The target was a DUF4325 domain-containing protein from Acidithiobacillus.

Target sequence: MTTSTGIFRVRMRSQFPMATRLNGMDAREYLLSMLREHDVVVLDFENSAPTPSFADECVGRLAQTLGFGSFKSRIRMANVPSPAKPLIKHVVMRRTREVAVP

Starting minibinder sequence: SKELQKTKESYKVAQEAKKEIEEIIKEYSGEKALRKAINVLKKKLAKAKKLGLKQIAFLLQVAINAAGQGTAEDIVDNLNVILDFLQSTIDFLQ

Backbone model:
Amino acid sequence: MTTSTGIFRVRMRSQFPMATRLNGMDAREYLLSMLREHDVVVLDFENSAPTPSFADECVGRLAQTLGFGSFKSRIRMANVPSPAKPLIKHVVMRRTREVAVP
Amino acid sequence: SKELQKTKESYKVAQEAKKEIEEIIKEYSGEKALRKAINVLKKKLAKAKKLGLKQIAFLLQVAINAAGQGTAEDIVDNLNVILDFLQSTIDFLQ
Repeated sequence: MTTSTGIFRVRMRSQFPMATRLNGMDAREYLLSMLREHDVVVLDFENSAPTPSFADECVGRLAQTLGFGSFKSRIRMANVPSPAKPLIKHVVMRRTREVAVP
Repeated sequence: SKELQKTKESYKVAQEAKKEIEEIIKEYSGEKALRKAINVLKKKLAKAKKLGLKQIAFLLQVAINAAGQGTAEDIVDNLNVILDFLQSTIDFLQ
């Protein structure tokens, strides 16, 4: 069979230092590699908030790379602390809004 | 009018926070100057909490935390993302 299937869960706090832009870039590269092998990747934040630069580089730029439609269908968020949800939404929307230029 | 008052206070606090964070980024030159700016942000945080401005209080807390940890580059990176979000909030509140 030739298709990637299934749902893969990444424990973000356990697997990455969720601080700095550089660490965000490393995390994004890992998530992209998991997307080559799985239809859906779940980002489980384990009730821990990333720093703003990590969130932007890891999640915001992931959304930019995939495009908003593919990001919505292939990336799930889990256990994001409520106060951090608007920041994550902001970086995703910021990075994908600018791509829709005709 | 209660909603209007809250919107006006949100706009005012967001603008003040933006200016203070811009000063940190612009004038980041030493630990003493940074600590003074952090204290101003803490006063704005207390005001935001008193006024029930939960999103602004969150952003201020994140800014205060970011200013205390990491390299100068990490601090500026974090503060720039916060500034961008504050600007979006300000634009929405106009």

Nothing here was measured in an assay; every structure and every effect on binding was predicted by a model.

## Mutant 1: F85→L

We began on the binder's fourth helix with F85→L. The phenylalanine ring rested against target residues P86, L87 and H90. Our model suggested that this replacement severely hindered recognition of the target. The mutant could not be placed reliably, so the starting design remained our baseline, the best design so far. Leucine is also hydrophobic, so the ring's size and flat face probably mattered.

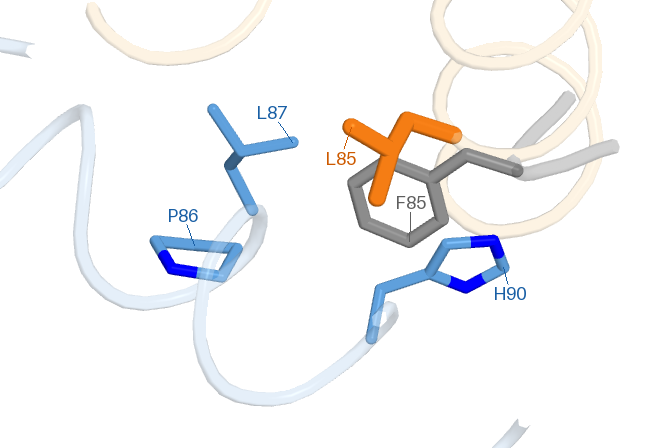
F85→L beside target P86, L87 and H90, with the old side chain gray, the new one orange and target residues blue. These views use one predicted model apiece and draw its polar contacts as dashes; the text follows the consensus of the predictions, so the two can differ.

## Mutant 2: F85→H

F85→H offered a different ring to the same target residues, P86, L87 and H90. In this model, it appeared to leave the binder worse at binding. Histidine touched H90 and hydrogen-bonded to it through its own backbone, but let go of P86 and L87, although binder F58 picked up P86. A smaller, more polar ring seemed a poor cover for this nonpolar patch.

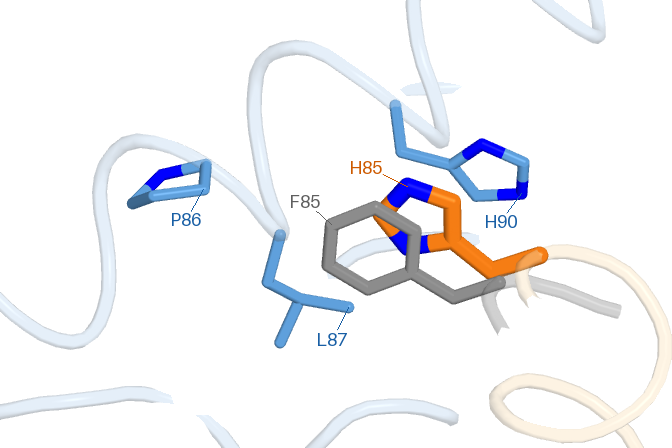
F85→H with target P86, L87 and H90.

## Mutant 3: N78→K

Next came N78→K, on the same helix. The asparagine leaned on target P52 and hydrogen-bonded to both the backbone and side chain of S53. In predicted binding, the advantage went to the baseline by a wide margin. Lysine reached target T51 and P52 but bonded to S53 only through its own backbone. The pose shifted, and binder V62 lost P52. Lysine probably could not reproduce the amide's hydrogen bonding.

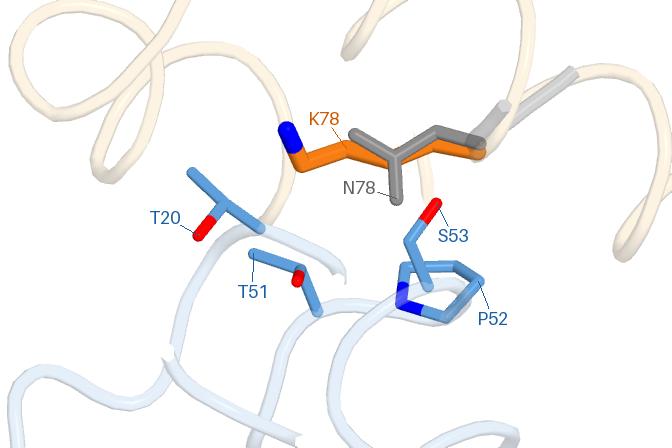
N78→K with target T20, T51, P52 and S53.

## Mutant 4: K32→V

We then evaluated K32→V, on the binder's second helix, where lysine had no lasting contact with the target. This mutant was predicted to bind more weakly than the baseline. Valine had no lasting contact either, so the interface offered no explanation.

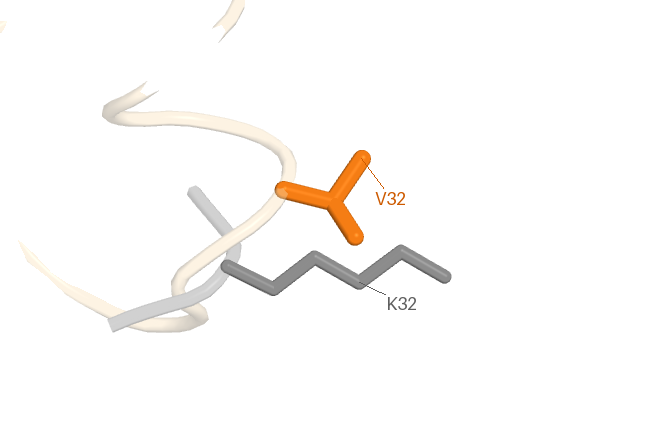
K32→V, with no target residue near enough to draw.

## Mutant 5: V81→W

Back on the fourth helix, V81→W enlarged a side chain that touched target P52. Our model suggested that it hindered recognition. Yet tryptophan kept P52 and reached target D56, H90, V91 and R94, while binder D77 and S88 gained hydrogen bonds to target S53 and R94, respectively. Binder N78, however, lost its packing against P52. Perhaps the bulky ring disturbed its neighbors' fit; extra contacts alone did not make a better design.

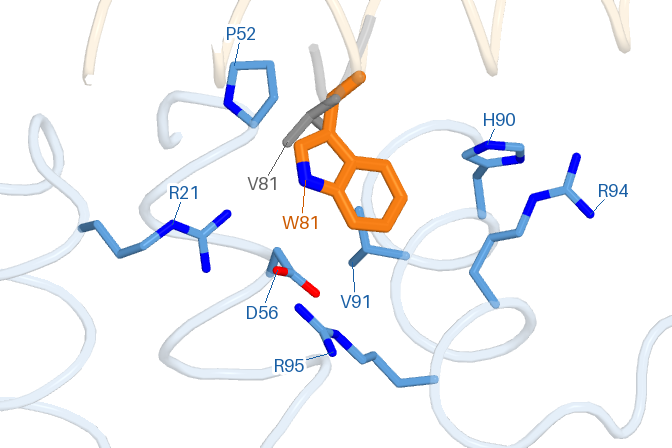
V81→W among target residues including P52, D56, H90, V91 and R94.

## Mutant 6: D84→E

D84→E lengthened a fourth-helix acid that hydrogen-bonded to target H90 and lay against R94, forming a salt bridge with it. In this model, the replacement left the binder worse at binding. Glutamate preserved the R94 interactions but lost the bond to H90. With the charge unchanged, the likely trouble was that the extra carbon misplaced the carboxylate.

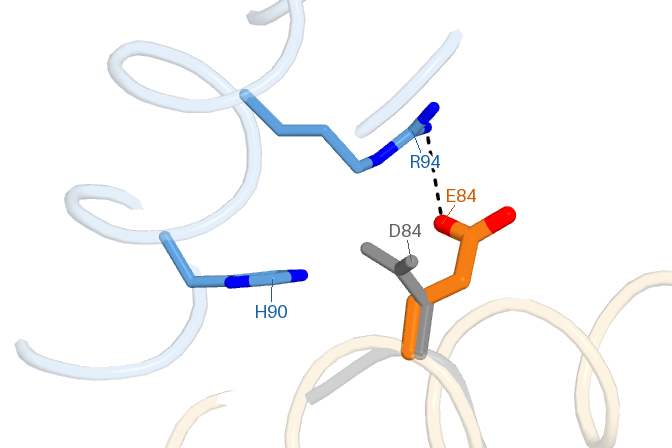
D84→E with target H90 and R94.

## Mutant 7: I38→M

I38→M changed a second-helix residue that made no consistent contact with the target. Against the baseline, predicted binding came out a tie. Methionine also stayed out of the interface, and one hydrophobic side chain presumably served as well as the other. The baseline kept isoleucine.

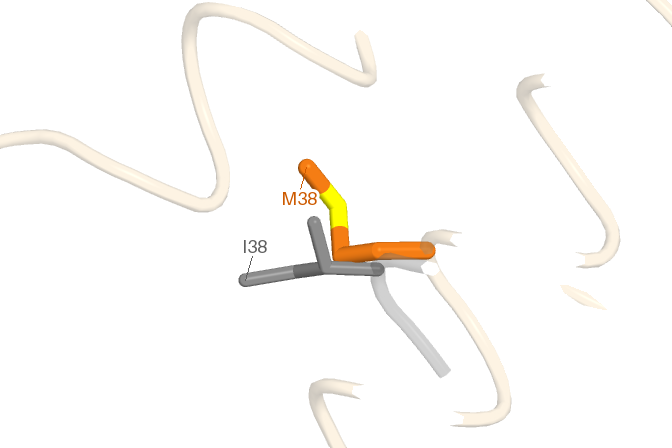
I38→M, with no target residue close enough to show.

## Mutant 8: D84→L

We next evaluated D84→L, putting a nonpolar side chain where aspartate engaged target H90 and R94. This mutant was predicted to bind far more weakly than the baseline. No dependable bound arrangement emerged. Leucine's side chain can form neither a hydrogen bond nor a salt bridge, which may explain why it cost more than glutamate had.

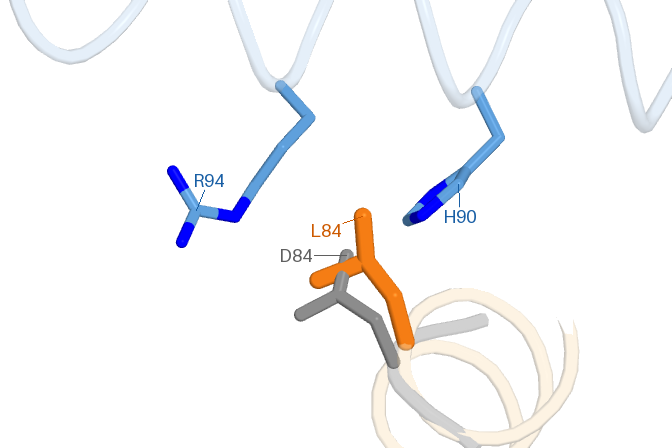
D84→L laid onto the baseline's pose, with target H90 and R94.

## Mutant 9: K32→I

K32→I returned us to the second-helix lysine that lacked a steady target partner. Our model suggested that this replacement hindered recognition. Isoleucine found no partner either, so again the contacts were silent. Both it and valine are uncharged and branch close to the backbone, so lost charge or a less stable helix might have been responsible.

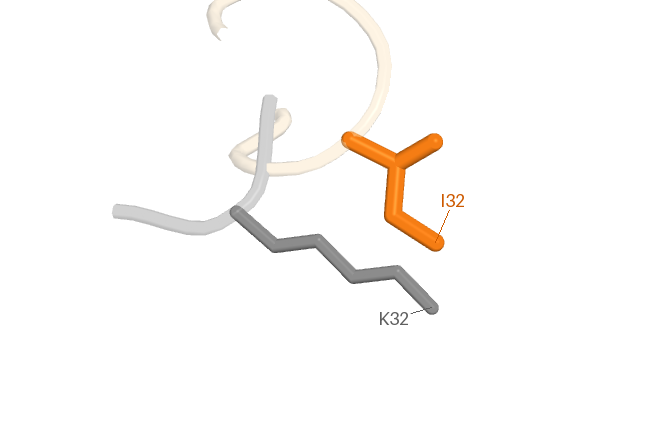
K32→I, with no target residue within drawing range.

## Mutant 10: F58→L

On the binder's third helix, F58→L replaced a ring that sat against target P83 and A84. In this model, it appeared to leave the binder better at binding, and the mutant became our baseline. Leucine kept P83 and traded A84 for P86, while binder D77 lost its salt bridge to target R21. Leucine may have fitted these prolines more comfortably, though the contacts did not clearly account for the gain.

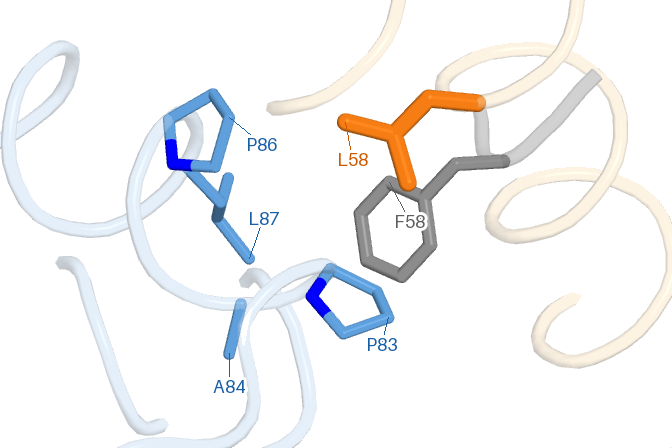
F58→L with target P83, A84, P86 and L87.

## Mutant 11: N78→Q

N78→Q added a carbon to the amide side chain that touched target P52 and hydrogen-bonded to S53. In predicted binding, the mutant held a large advantage, and it became the baseline, carrying L58 along.

Glutamine kept the bonds to S53, added one to target T51, and nestled against T51, P52 and S53. Elsewhere, binder Q69 met target A19, and binder D77 regained target R21. Binder V62 moved from target P52 to T51, while binder L58 lost target P86. The longer reach probably let the same amide chemistry engage more of this polar site and settle the binder differently.

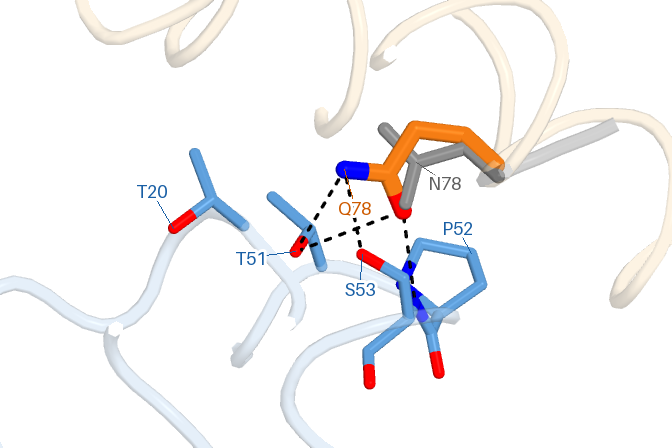
N78→Q with target T20, T51, P52 and S53.

## Mutant 12: L58→M

We evaluated L58→M, where leucine now touched only target P83. This mutant was expected to bind about as strongly as the baseline, and leucine stayed. Methionine also touched just P83, so its flexibility apparently bought nothing.

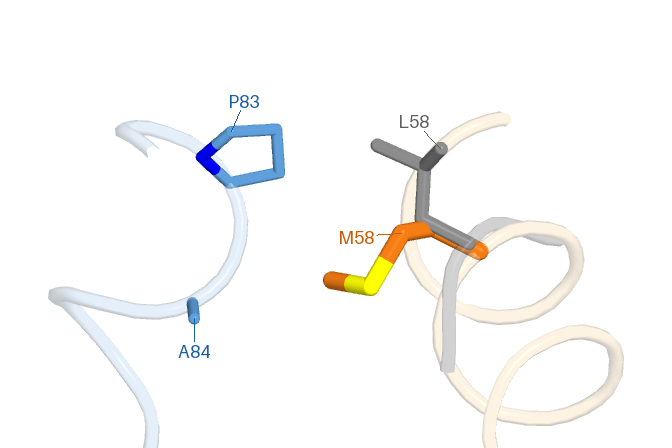
L58→M with target P83 and A84.

## Mutant 13: L58→K

L58→K put a positive charge where leucine met target P83. Our model suggested that recognition was essentially unaffected, and the baseline stood. Lysine still lay against P83, plausibly using the hydrocarbon part of its side chain while its charged tip stayed in water.

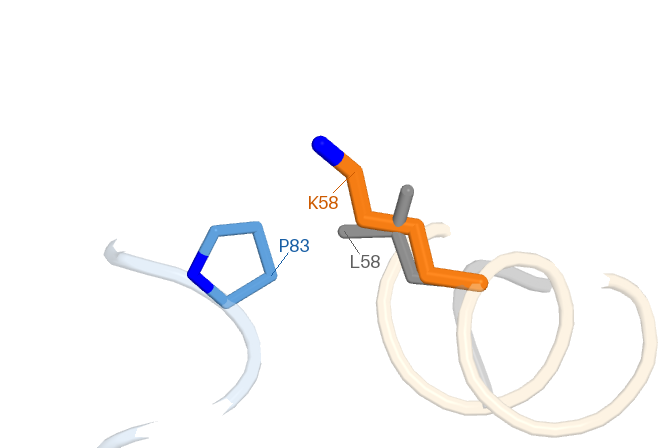
L58→K with target P83.

## Mutant 14: Q78→D

Q78→D substituted a short acid for the glutamine that spanned target T51, P52 and S53. In this model, it left the binder much worse at binding. Aspartate retained P52 and the bonds to S53 but lost T51. The neighboring contacts gained with glutamine, to target A19, R21 and T51, disappeared too, and some earlier packing returned. Shorter reach was a likely cause, possibly compounded by a charged group that could not donate hydrogen bonds.

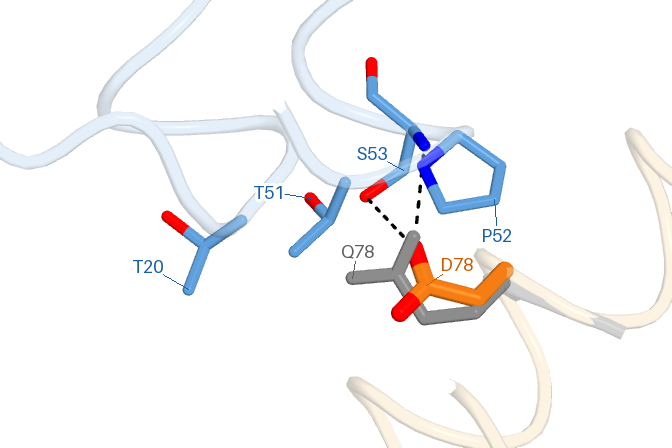
Q78→D with target T20, T51, P52 and S53.

## Mutant 15: Q55→N

Q55→N shortened a third-helix side chain that only grazed target P83. Predicted binding was roughly tied with the baseline, which kept glutamine. Asparagine made no persistent target contact, suggesting that this glancing touch had contributed little.

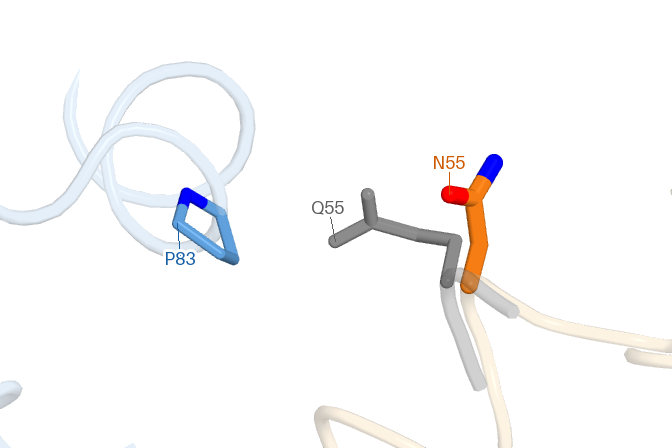
Q55→N with target P83.

## Mutant 16: L58→F

We evaluated L58→F, restoring the original ring where leucine touched target P83. This mutant was predicted to bind more strongly than the baseline and took its place. Phenylalanine met target P83 and A84 as before, but now also reached A49.

Remember that the opposite replacement had been favored earlier. The only sequence difference between those comparisons was binder position 78. Glutamine there probably seated the binder so that the larger ring could reach additional surface.

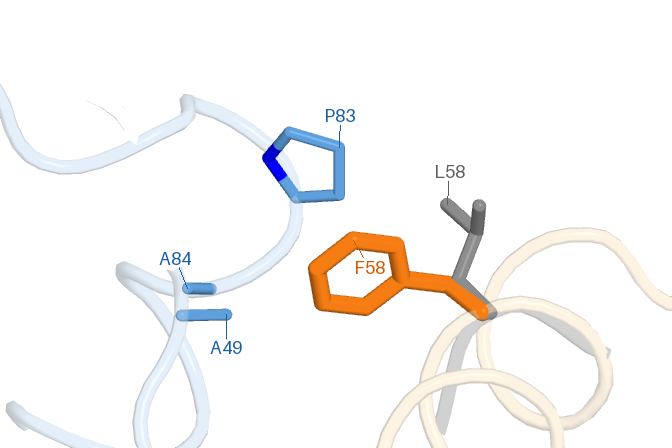
L58→F with target A49, P83 and A84.

## Mutant 17: V62→E

V62→E placed an acid on the third helix, where valine touched target A49 and T51. Our model suggested no appreciable effect on recognition, so valine stayed. Glutamate kept A49 but lost T51. Meanwhile, binder A66 touched target A19, and binder Q78 hydrogen-bonded to the A19 backbone and pressed against target S53. These gains and losses may have cancelled out.

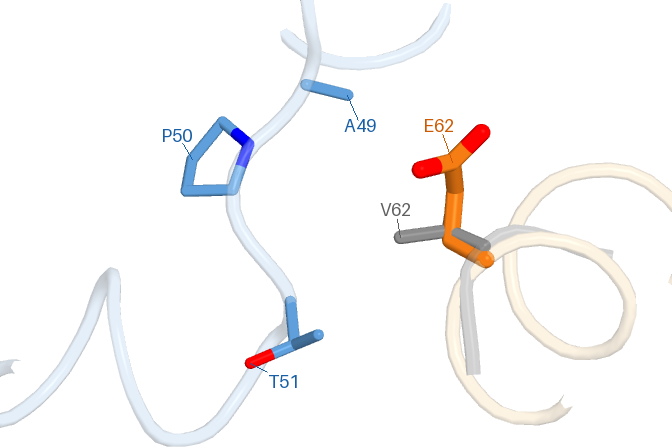
V62→E with target A49, P50 and T51.

## The best design and what the target wanted

The best design was mutant 16, predicted to bind far better than the start. Because binder position 58 had returned to phenylalanine, its only net replacement was N78→Q.

Final sequence: SKELQKTKESYKVAQEAKKEIEEIIKEYSGEKALRKAINVLKKKLAKAKKLGLKQIAFLLQVAINAAGQGTAEDIVDQLNVILDFLQSTIDFLQ

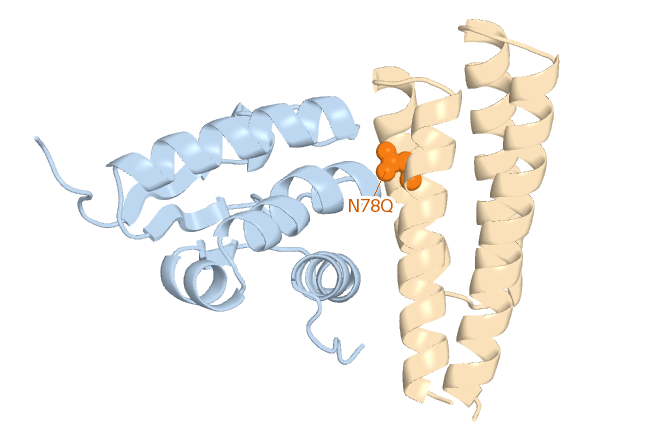
The whole final complex, with the target pale blue, the binder pale orange and the side chain changed by N78→Q as orange spheres.

So what did this target want? The predictions favored an interface carried largely by the binder's fourth helix. At position 78, they favored glutamine, a neutral amide long enough to hydrogen-bond with target T51 and S53. At 84, they favored aspartate, a short acid engaging both target H90 and R94. At 85, they favored phenylalanine, a nonpolar ring across target P86, L87 and H90. Compact valine at 81, beside target P52, fared better than tryptophan. Binder D77 paired with target R21, and binder I82 touched target P52, though neither was varied.

The third helix was more forgiving. Binder positions 55 and 62 tolerated the replacements tried, and 58 accepted leucine, methionine or lysine about equally, with phenylalanine preferred once Q78 was present. That reversal argued for revisiting a position after another part of the interface has changed.

The predictions disfavored lysine or aspartate at binder position 78, a longer acid or a nonpolar residue at 84, leucine or histidine at 85, and great bulk at 81. Even away from the interface, they favored keeping lysine at 32 over valine or isoleucine.